The target is a type II toxin-antitoxin system RelE family toxin from Streptomyces.

Target sequence: MPLVLSRAAARALQRLERSDAREHARIREHLAEIEADPTGRHSTALVHLRGRRSRCGAWRLMYDLGDPIRVRTISHRRNAYAQKG

Starting nanobody (VHH), numbered sequentially along the chain: EVQLVESGGGLVQAGGFLRLSCELRGSSVDIYGVAWFRQAPGKEREFVAGMAISAYYAEFVKGRFTISRDNAKSTVYLQMSSLKPEDTAIYFCARGDDYDYPYRDGAPGYWGRGTQVTVSS

Backbone model:
């Protein structure tokens, strides 16, 4: 099941690639895990029907199940609750 | 307006290789799903390869073709090797809309006009 990123999630990943290549690689690996097993142990169901949350270290990935799987946000834990969107 | 322009097609001998290019004009390529399709005469257009976060390949082309992109040039590539006469087709580039991935014919998005690939024995 292909996985795509929102504009916001893609920009977050691009910024991380420039600032911390190791963490960028870890998050790309985690995106591949979501793509392969979107409702696995890493994943928590959200209140709305298709919403999921997954954690990778200090990062939170919010996404919606579907065809394709749609990643809404990739945000750092410290900032996750401040950003609704 | 978003416009996709394919190039790099031509006549090549079996066993040869080509690199197809698709320039996206009026659009970036880094945040969209992109794909290559092909259509041989009298056949339905079929998926060849696509890229979003991961690359995906149709079973029949896995191992011989590689999809890639160059975000700075807004260009998508299809590197084809070990070409066979059955690879003869018009090759089309496609881009999805926001949150979309054009891995099926008829999926939402933008399409190019295609570039002819002809593989002789």
């Amino acid at each position: 099941m292909p996985l795509v990123l929102s504009r916001a999630a893609a920009r977050a990943l691009q910024r991380l690639e420039r600032s911390d290549a190791r963490e960028h690689a870890r998050i790309r690996e985690h995106l591949a895990e979501i793509e392969a097993d979107p409702t696995g142990r890493h994943s928590t169901a959200l209140v709305h029907l298709r919403g999921r949350r997954s954690r990778c270290g200090a990062w939170r990935l919010m996404y919606d199940l579907g065809d394709p799987i749609r990643v809404r946000t990739i945000s750092h834990r410290r900032n996750a609750y401040a950003q609704k969107g | 307006e978003v416009q996709l322009v394919e190039s790099g097609g031509g006549l090549v001998q079996a066993g040869g290789f080509l690199r197809l290019s698709c320039e996206l004009r009026g659009s970036s390529v880094d945040i969209y799903g992109v794909a290559w399709f092909r259509q041989a005469p009298g056949k339905e257009r079929e998926f060849v390869a696509g890229m979003a976060i991961s690359a995906y390949y149709a079973e029949f082309v896995k191992g011989r073709f590689t999809i890639s992109r160059d975000n700075a040039k807004s260009t998508v590539y299809l590197q084809m090797s070990s070409l066979k006469p059955e690879d003869t087709a018009i090759y089309f580039c496609a881009r999805g809309d926001d949150y979309d991935y054009p891995y099926r014919d008829g999926a939402p998005g933008y399409w190019g006009r295609g570039t002819q690939v002809t593989v002789s024995s």

All structures and binding outcomes here are model predictions, and experiments might show otherwise.

The first candidate changes binder tyrosine 56 to aspartate and tyrosine 99 to glutamate; checked in silico, it looks like a downgrade. Aromatic rings in CDR2 and CDR3 give way to negative charges. Neither this candidate nor the starting design is placed reliably on the target, so contacts cannot explain the result. The starting design remains the baseline, the best design so far.

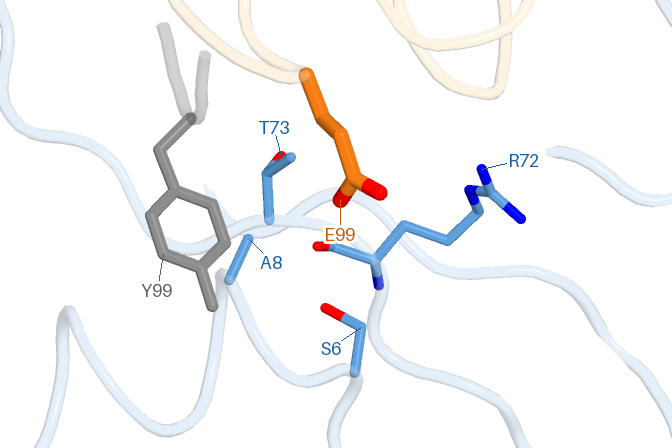
Tyrosine 99 to glutamate, with the old binder laid onto the new pose, the old side chain gray, the new one orange, and target Ser6, Ala8, Arg72 and Thr73 blue. Only one of the repeated predictions is pictured each time, with dashes for its possible hydrogen bonds; the text counts only contacts that most of the models share.

For aspartate 30 to threonine with isoleucine 53 to tryptophan, the predicted call is reduced binding. CDR1 loses a charge and CDR2 gains a bulky ring. The binding geometry is again uncertain, leaving the cause open, and neither change is kept.

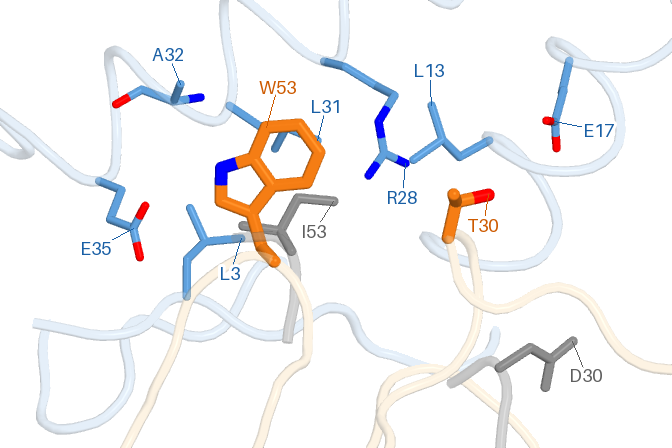
Isoleucine 53 to tryptophan and aspartate 30 to threonine, with target Leu3, Leu13, Glu17, Arg28, Leu31, Ala32 and Glu35.

The binder bearing tyrosine 32 to histidine and arginine 104 to tyrosine is predicted to engage the target less tightly than the baseline does. The changes shrink a CDR1 ring and remove a CDR3 positive charge. There are no dependable contacts to interpret, and the baseline stands.

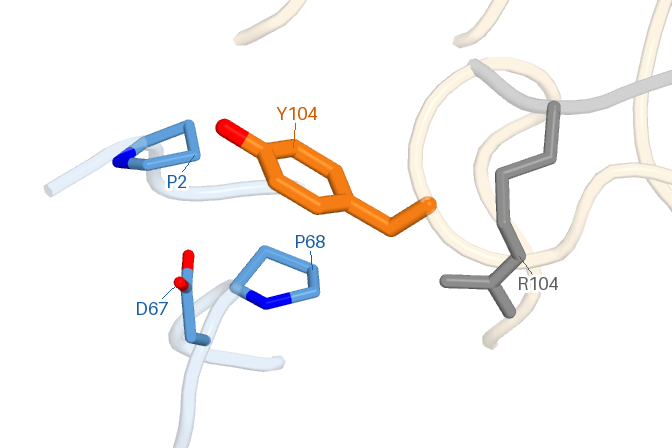
Arginine 104 to tyrosine, with the old binder laid onto the new pose beside target Pro2, Asp67 and Pro68.

Changing serine 28 to aspartate and tyrosine 101 to tryptophan improves predicted affinity for the target. A well-defined complex now emerges, in which binder Asp28 in CDR1 forms a salt bridge with target Arg11 and binder Trp101 in CDR3 rests against target Val4. Either the charge pair or the larger nonpolar ring could help settle the binder, but their effects are not separated. Both changes enter the baseline.

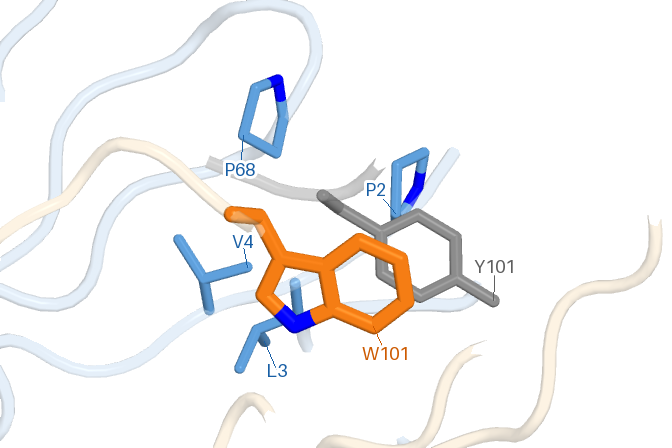
Tyrosine 101 to tryptophan, with target Pro2, Leu3, Val4 and Pro68.

It seems from the model that aspartate 28 to serine, alanine 52 to leucine, aspartate 100 to arginine and tyrosine 103 to lysine, placed together in the baseline, are highly favorable to binding. The binder shifts on the target. Its restored Ser28 hydrogen-bonds to target Gln14 in place of the salt bridge to Arg11. In CDR2, where Ala52 lay against target Val4, Leu52 meets target Leu5 and makes a backbone hydrogen bond with target Arg28. In CDR3, position 100 gives up a salt bridge with target Arg70 and only grazes Val4, while position 103 leaves target Pro2 and finds no lasting partner.

Unchanged residues move too. Binder Tyr32 loses target Leu5, and binder Asp30 leaves target Arg7 and Ala10 for a salt bridge and backbone hydrogen bond with Arg28, despite approaching the like charge of Glu17. The gain may reflect this whole rearrangement, and no single change can be credited. All four are carried forward.

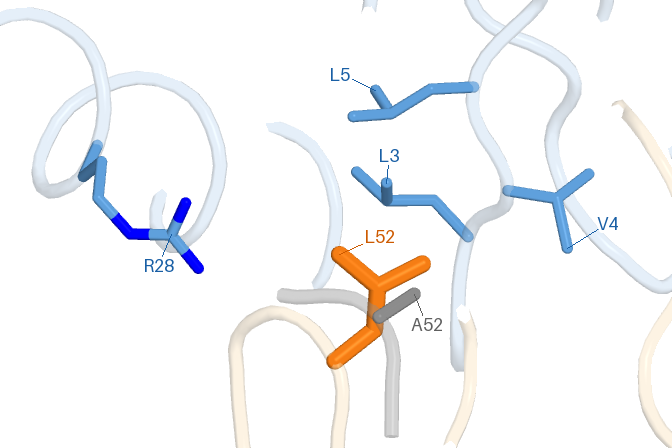
Alanine 52 to leucine, with target Leu3, Val4, Leu5 and Arg28.

Bearing serine 54 to methionine and tryptophan 101 to isoleucine, the binder is expected to bind more strongly. Binder Met54 gives up serine's side-chain hydrogen bond to target Glu35 but keeps the backbone one, and lies along Ala32, Glu35 and Ala36 of a target helix. A flexible, nonpolar side chain plausibly suits this alanine-rich surface. Binder Ile101 retains target Pro2 but loses tryptophan's contacts with Val4 and Pro68.

Elsewhere, binder Asp30 settles against target Glu17 and His24, hydrogen-bonding to the latter, while binder Ser28, Asp98 and Tyr99 lose contacts with target Gln14, Arg7 and Val4, respectively. Both changes join the baseline, their separate shares unknown.

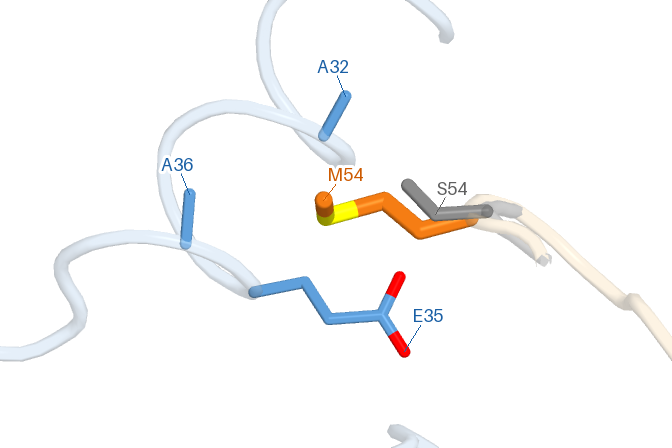
Serine 54 to methionine, with target Ala32, Glu35 and Ala36.

Checked in silico, isoleucine 31 to threonine with tyrosine 99 to aspartate looks like a major downgrade. In the baseline, binder Ile31 sits against Ala10, Leu13 and Gln14 of a target helix. Binder Tyr99 covers target Leu5, Arg7 and Ala10 and pairs backbone to backbone with Leu5. Smaller, more polar side chains probably cover this patch poorly, although the candidate yields no trustworthy complex to inspect. It is set aside.

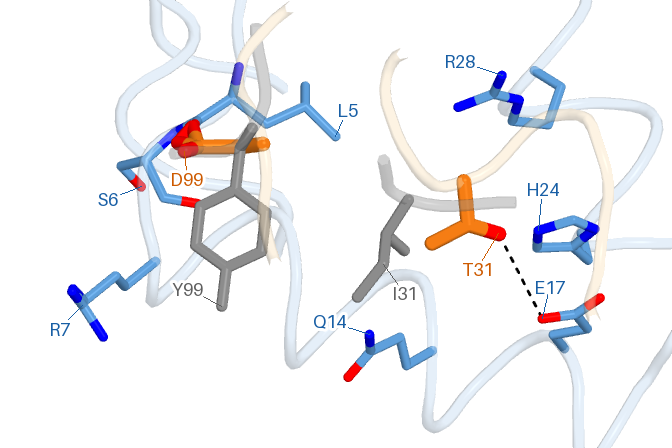
Tyrosine 99 to aspartate and isoleucine 31 to threonine, with target Leu5, Ser6, Arg7, Gln14, Glu17, His24 and Arg28.

For aspartate 30 to glutamate with methionine 54 to valine, the prediction is sharply reduced binding. The binder's position becomes uncertain. Glutamate keeps the charge of binder Asp30, but its extra length may spoil the bonds to target His24 and Arg28. Short, branched valine may not span target Ala32 to Ala36 as methionine does. The baseline is unchanged.

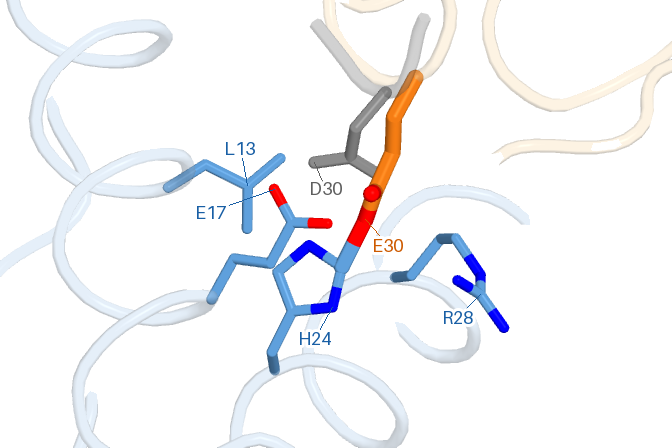
Aspartate 30 to glutamate, with target Leu13, Glu17, His24 and Arg28.

The binder bearing aspartate 30 to glycine and tyrosine 99 to leucine is modelled to engage the target far less tightly than the baseline does. Glycine has no side chain to offer target His24 or Arg28. Leucine is nonpolar but lacks the flat ring that may suit target Leu5, Arg7 and Ala10. The new contacts cannot be assigned reliably, and neither change is retained.

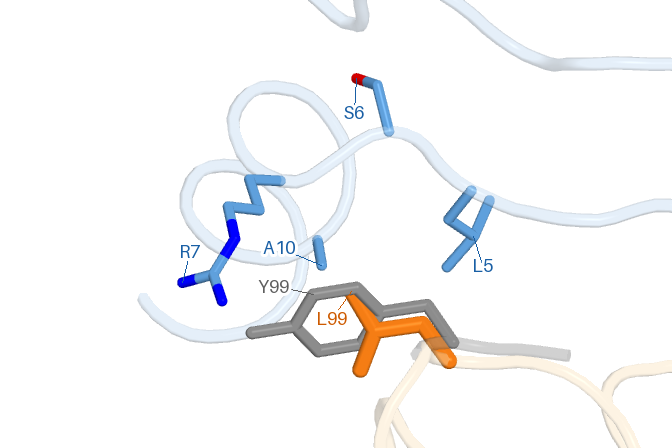
Tyrosine 99 to leucine, with target Leu5, Ser6, Arg7 and Ala10.

Changing aspartate 30 to alanine and tyrosine 56 to phenylalanine greatly weakens predicted affinity. Binder Tyr56 lies against target Met1, Pro2 and Glu35 in the baseline, hydrogen-bonding to Glu35 and the Met1 backbone. Phenylalanine keeps the ring without the hydroxyl, while alanine cannot form the salt bridge with target Arg28. Either loss could explain why the complex becomes ill-defined, and the baseline stays.

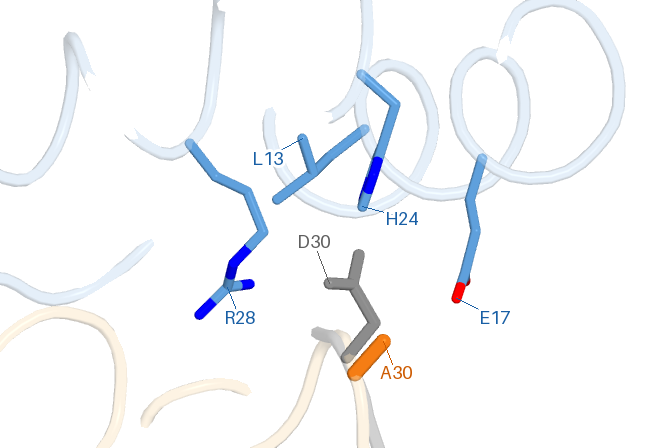
Aspartate 30 to alanine, with the candidate laid onto the earlier design's pose beside target Leu13, Glu17, His24 and Arg28.

It seems that aspartate 30 to glutamate and isoleucine 31 to leucine, when placed in the baseline, are very unfavorable to computed binding. Both changes are conservative, yet the model no longer places the binder with confidence. This suggests that CDR1 depends on exact shape, whether in its reach toward target His24 and Arg28, its branching against target Ala10 and Leu13, or both. The pair is dropped.

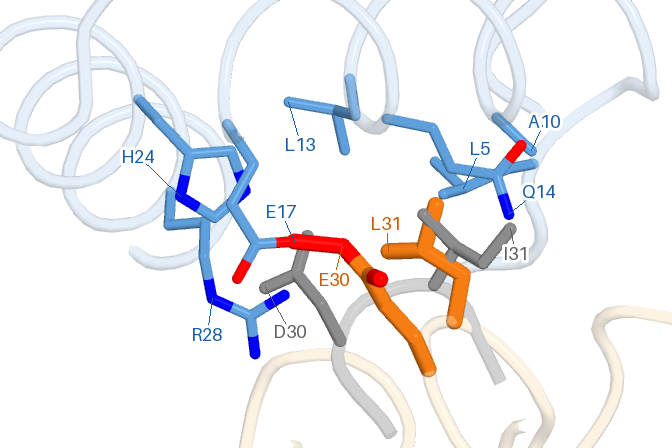
Isoleucine 31 to leucine and aspartate 30 to glutamate, with target Leu5, Ala10, Leu13, Gln14, Glu17, His24 and Arg28.

Bearing aspartate 98 to tyrosine and lysine 103 to methionine, the binder is predicted to bind much less strongly. Binder Asp98 and Lys103 only brush target Leu5 and Pro2, respectively, whereas Tyr98 rests on target Arg7 and Met103 on Pro2. However, binder Asp30 loses its close packing with target His24 and Arg28, and binder Ile31 loses target Leu13. Added contact in CDR3 apparently comes at the expense of a more valuable fit in CDR1, and the baseline holds.

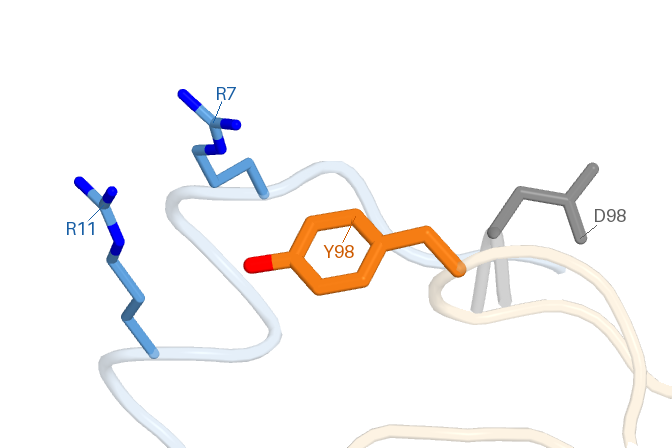
Aspartate 98 to tyrosine, with target Arg7 and Arg11.

The next candidate combines aspartate 30 to asparagine, methionine 54 to asparagine, tyrosine 56 to lysine and arginine 100 to threonine; in silico, it looks like a severe downgrade. It removes the charge facing target Arg28, the nonpolar chain over target Ala32 and Ala36, and the ring beside target Met1 and Pro2. It also shortens binder residue 100, which leans on target Val4 in the baseline. With no reliable structure, the loss cannot be apportioned, and none of the changes is kept.

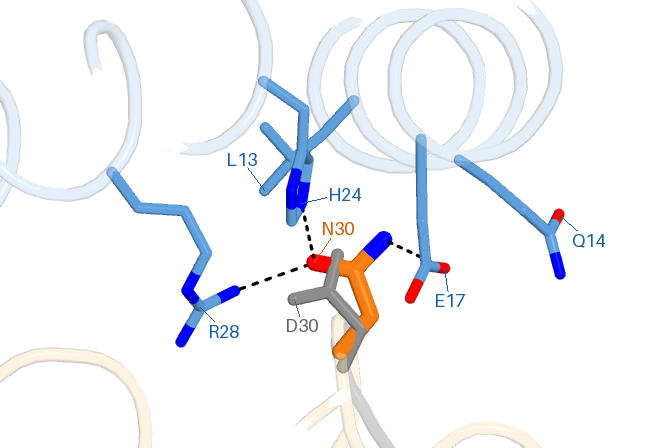
Aspartate 30 to asparagine, with target Leu13, Gln14, Glu17, His24 and Arg28.

For tyrosine 56 to threonine with tyrosine 99 to glutamate, the predicted call is greatly reduced binding. The binding mode is unresolved, but threonine is probably too short to bridge target Met1 and Glu35. Glutamate would put a charge beside target Leu5 and Ala10, with no sign that nearby Arg7 compensates. The baseline keeps both tyrosines.

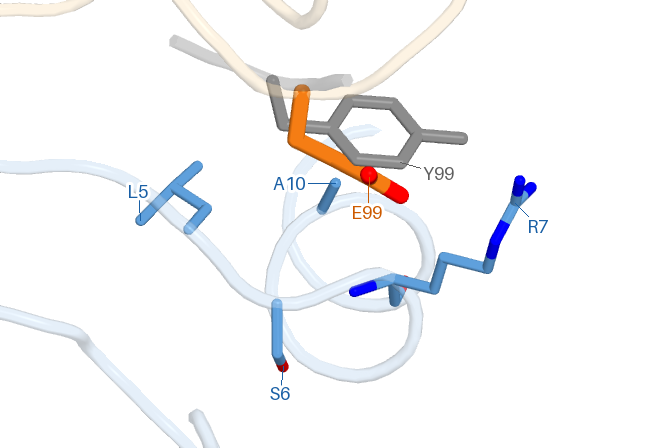
Tyrosine 99 to glutamate, with target Leu5, Ser6, Arg7 and Ala10.

The binder bearing leucine 52 to serine and arginine 100 to tyrosine is expected to engage the target far less tightly than the baseline does. Binder Leu52 and Arg100 contact the neighboring target strand residues Leu5 and Val4, respectively. Serine offers little nonpolar surface, and a rigid ring may fit poorly where arginine can bend. The candidate's placement is too uncertain to distinguish these explanations, and it is not adopted.

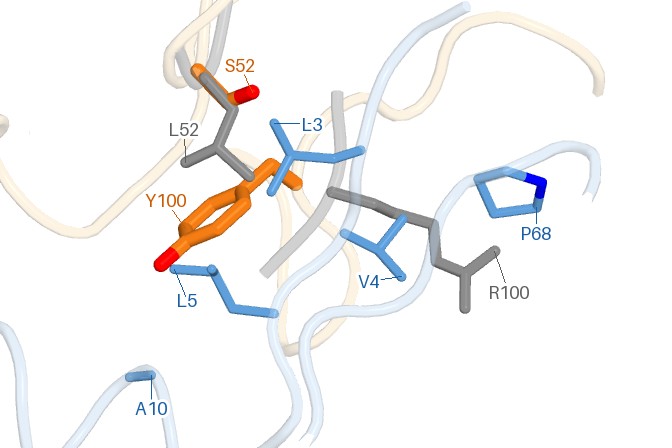
Arginine 100 to tyrosine and leucine 52 to serine, with the candidate laid onto the earlier design's pose beside target Leu3, Val4, Leu5, Ala10 and Pro68.

Changing aspartate 30 to glycine and tyrosine 56 to phenylalanine weakens computed affinity by a wide margin. The binder loses the carboxylate directed at target His24 and Arg28 and the hydroxyl directed at target Met1 and Glu35, and has no settled orientation. The result echoes the earlier alanine and phenylalanine pair, suggesting that at least one of these polar groups matters. Both changes are discarded.

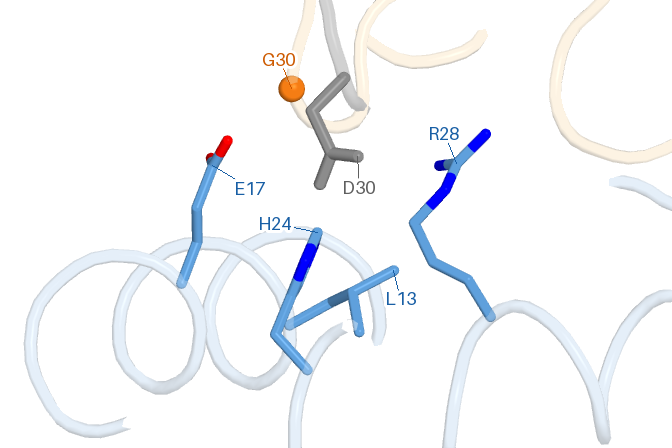
Aspartate 30 to glycine, with target Leu13, Glu17, His24 and Arg28.

It seems from the model that leucine 52 to serine and methionine 54 to serine are strongly unfavorable to binding. CDR2 loses nonpolar side chains that cover target Leu5, Ala32 and Ala36, and no convincing complex forms. Binder Ser54 is compatible with a defined interface in an earlier baseline, so suspicion falls more on Ser52, although that change is never tested alone. The baseline remains.

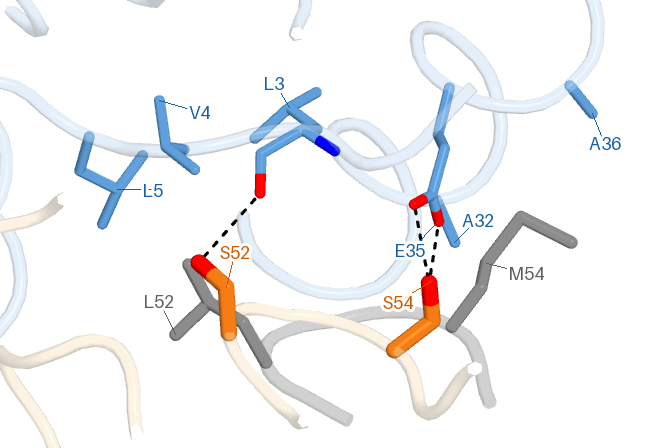
Leucine 52 to serine and methionine 54 to serine, with target Leu3, Val4, Leu5, Ala32, Glu35 and Ala36.

Bearing isoleucine 53 to tyrosine and tyrosine 56 to phenylalanine, the binder is predicted to bind far less strongly. Binder Ile53 nestles among target Leu3, Leu31 and Ala32, where a large ring with a polar tip may not fit. However, the new geometry is unreliable, and binder Phe56 also appears in other much poorer candidates, so the missing hydroxyl could equally be responsible. Neither change is carried forward.

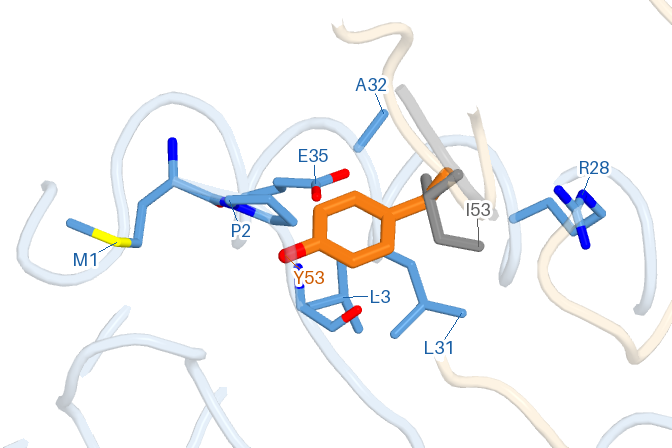
Isoleucine 53 to tyrosine, with the candidate laid onto the earlier design's pose beside target Met1, Pro2, Leu3, Arg28, Leu31, Ala32 and Glu35.

The best design overall is the sixth candidate, which differs from the start by Leu52, Met54, Arg100, Ile101 and Lys103. Its interface is modelled with confidence, and its predicted binding is far better than that of the starting nanobody.

Final sequence: EVQLVESGGGLVQAGGFLRLSCELRGSSVDIYGVAWFRQAPGKEREFVAGMLIMAYYAEFVKGRFTISRDNAKSTVYLQMSSLKPEDTAIYFCARGDDYRIPKRDGAPGYWGRGTQVTVSS

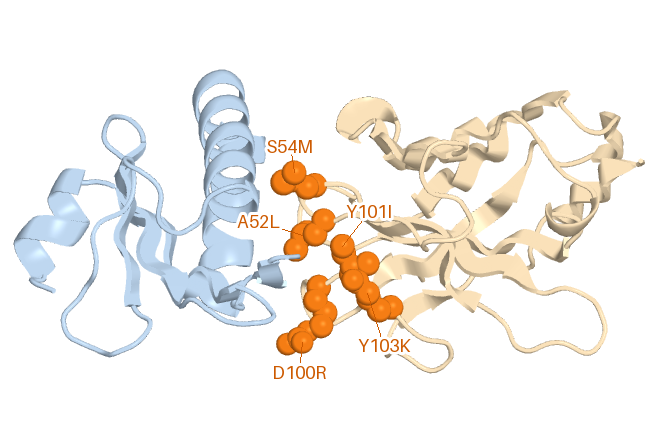
The whole final complex, with the target pale blue, the binder pale orange, and side chains that differ from the start as orange spheres.

The predictions favor a binder that covers the target's N-terminal strand and adjoining helices with nonpolar side chains, supported by well-placed polar groups. In CDR1, they favor aspartate at 30 for target His24 and Arg28, and isoleucine at 31 for target Ala10, Leu13 and Gln14. In CDR2, they favor leucine at 52 on target Leu5, isoleucine at 53 among target Leu3, Leu31 and Ala32, methionine at 54 along target Ala32 to Ala36, and tyrosine at 56 between target Met1 and Glu35. In CDR3, they favor tyrosine at 99, its backbone paired with target Leu5, while binder Arg100 and Ile101 cover target Val4 and Pro2. Like charges are tolerated between binder Asp30 and target Glu17, and between binder framework Arg69 and target Arg28.

The predictions disfavor lengthening or neutralizing binder Asp30, putting small polar residues in the nonpolar positions, enlarging binder residue 53, replacing either interface tyrosine, and adding CDR3 contacts that loosen CDR1. Because every candidate combines changes, these preferences are better supported as a set than at any one position.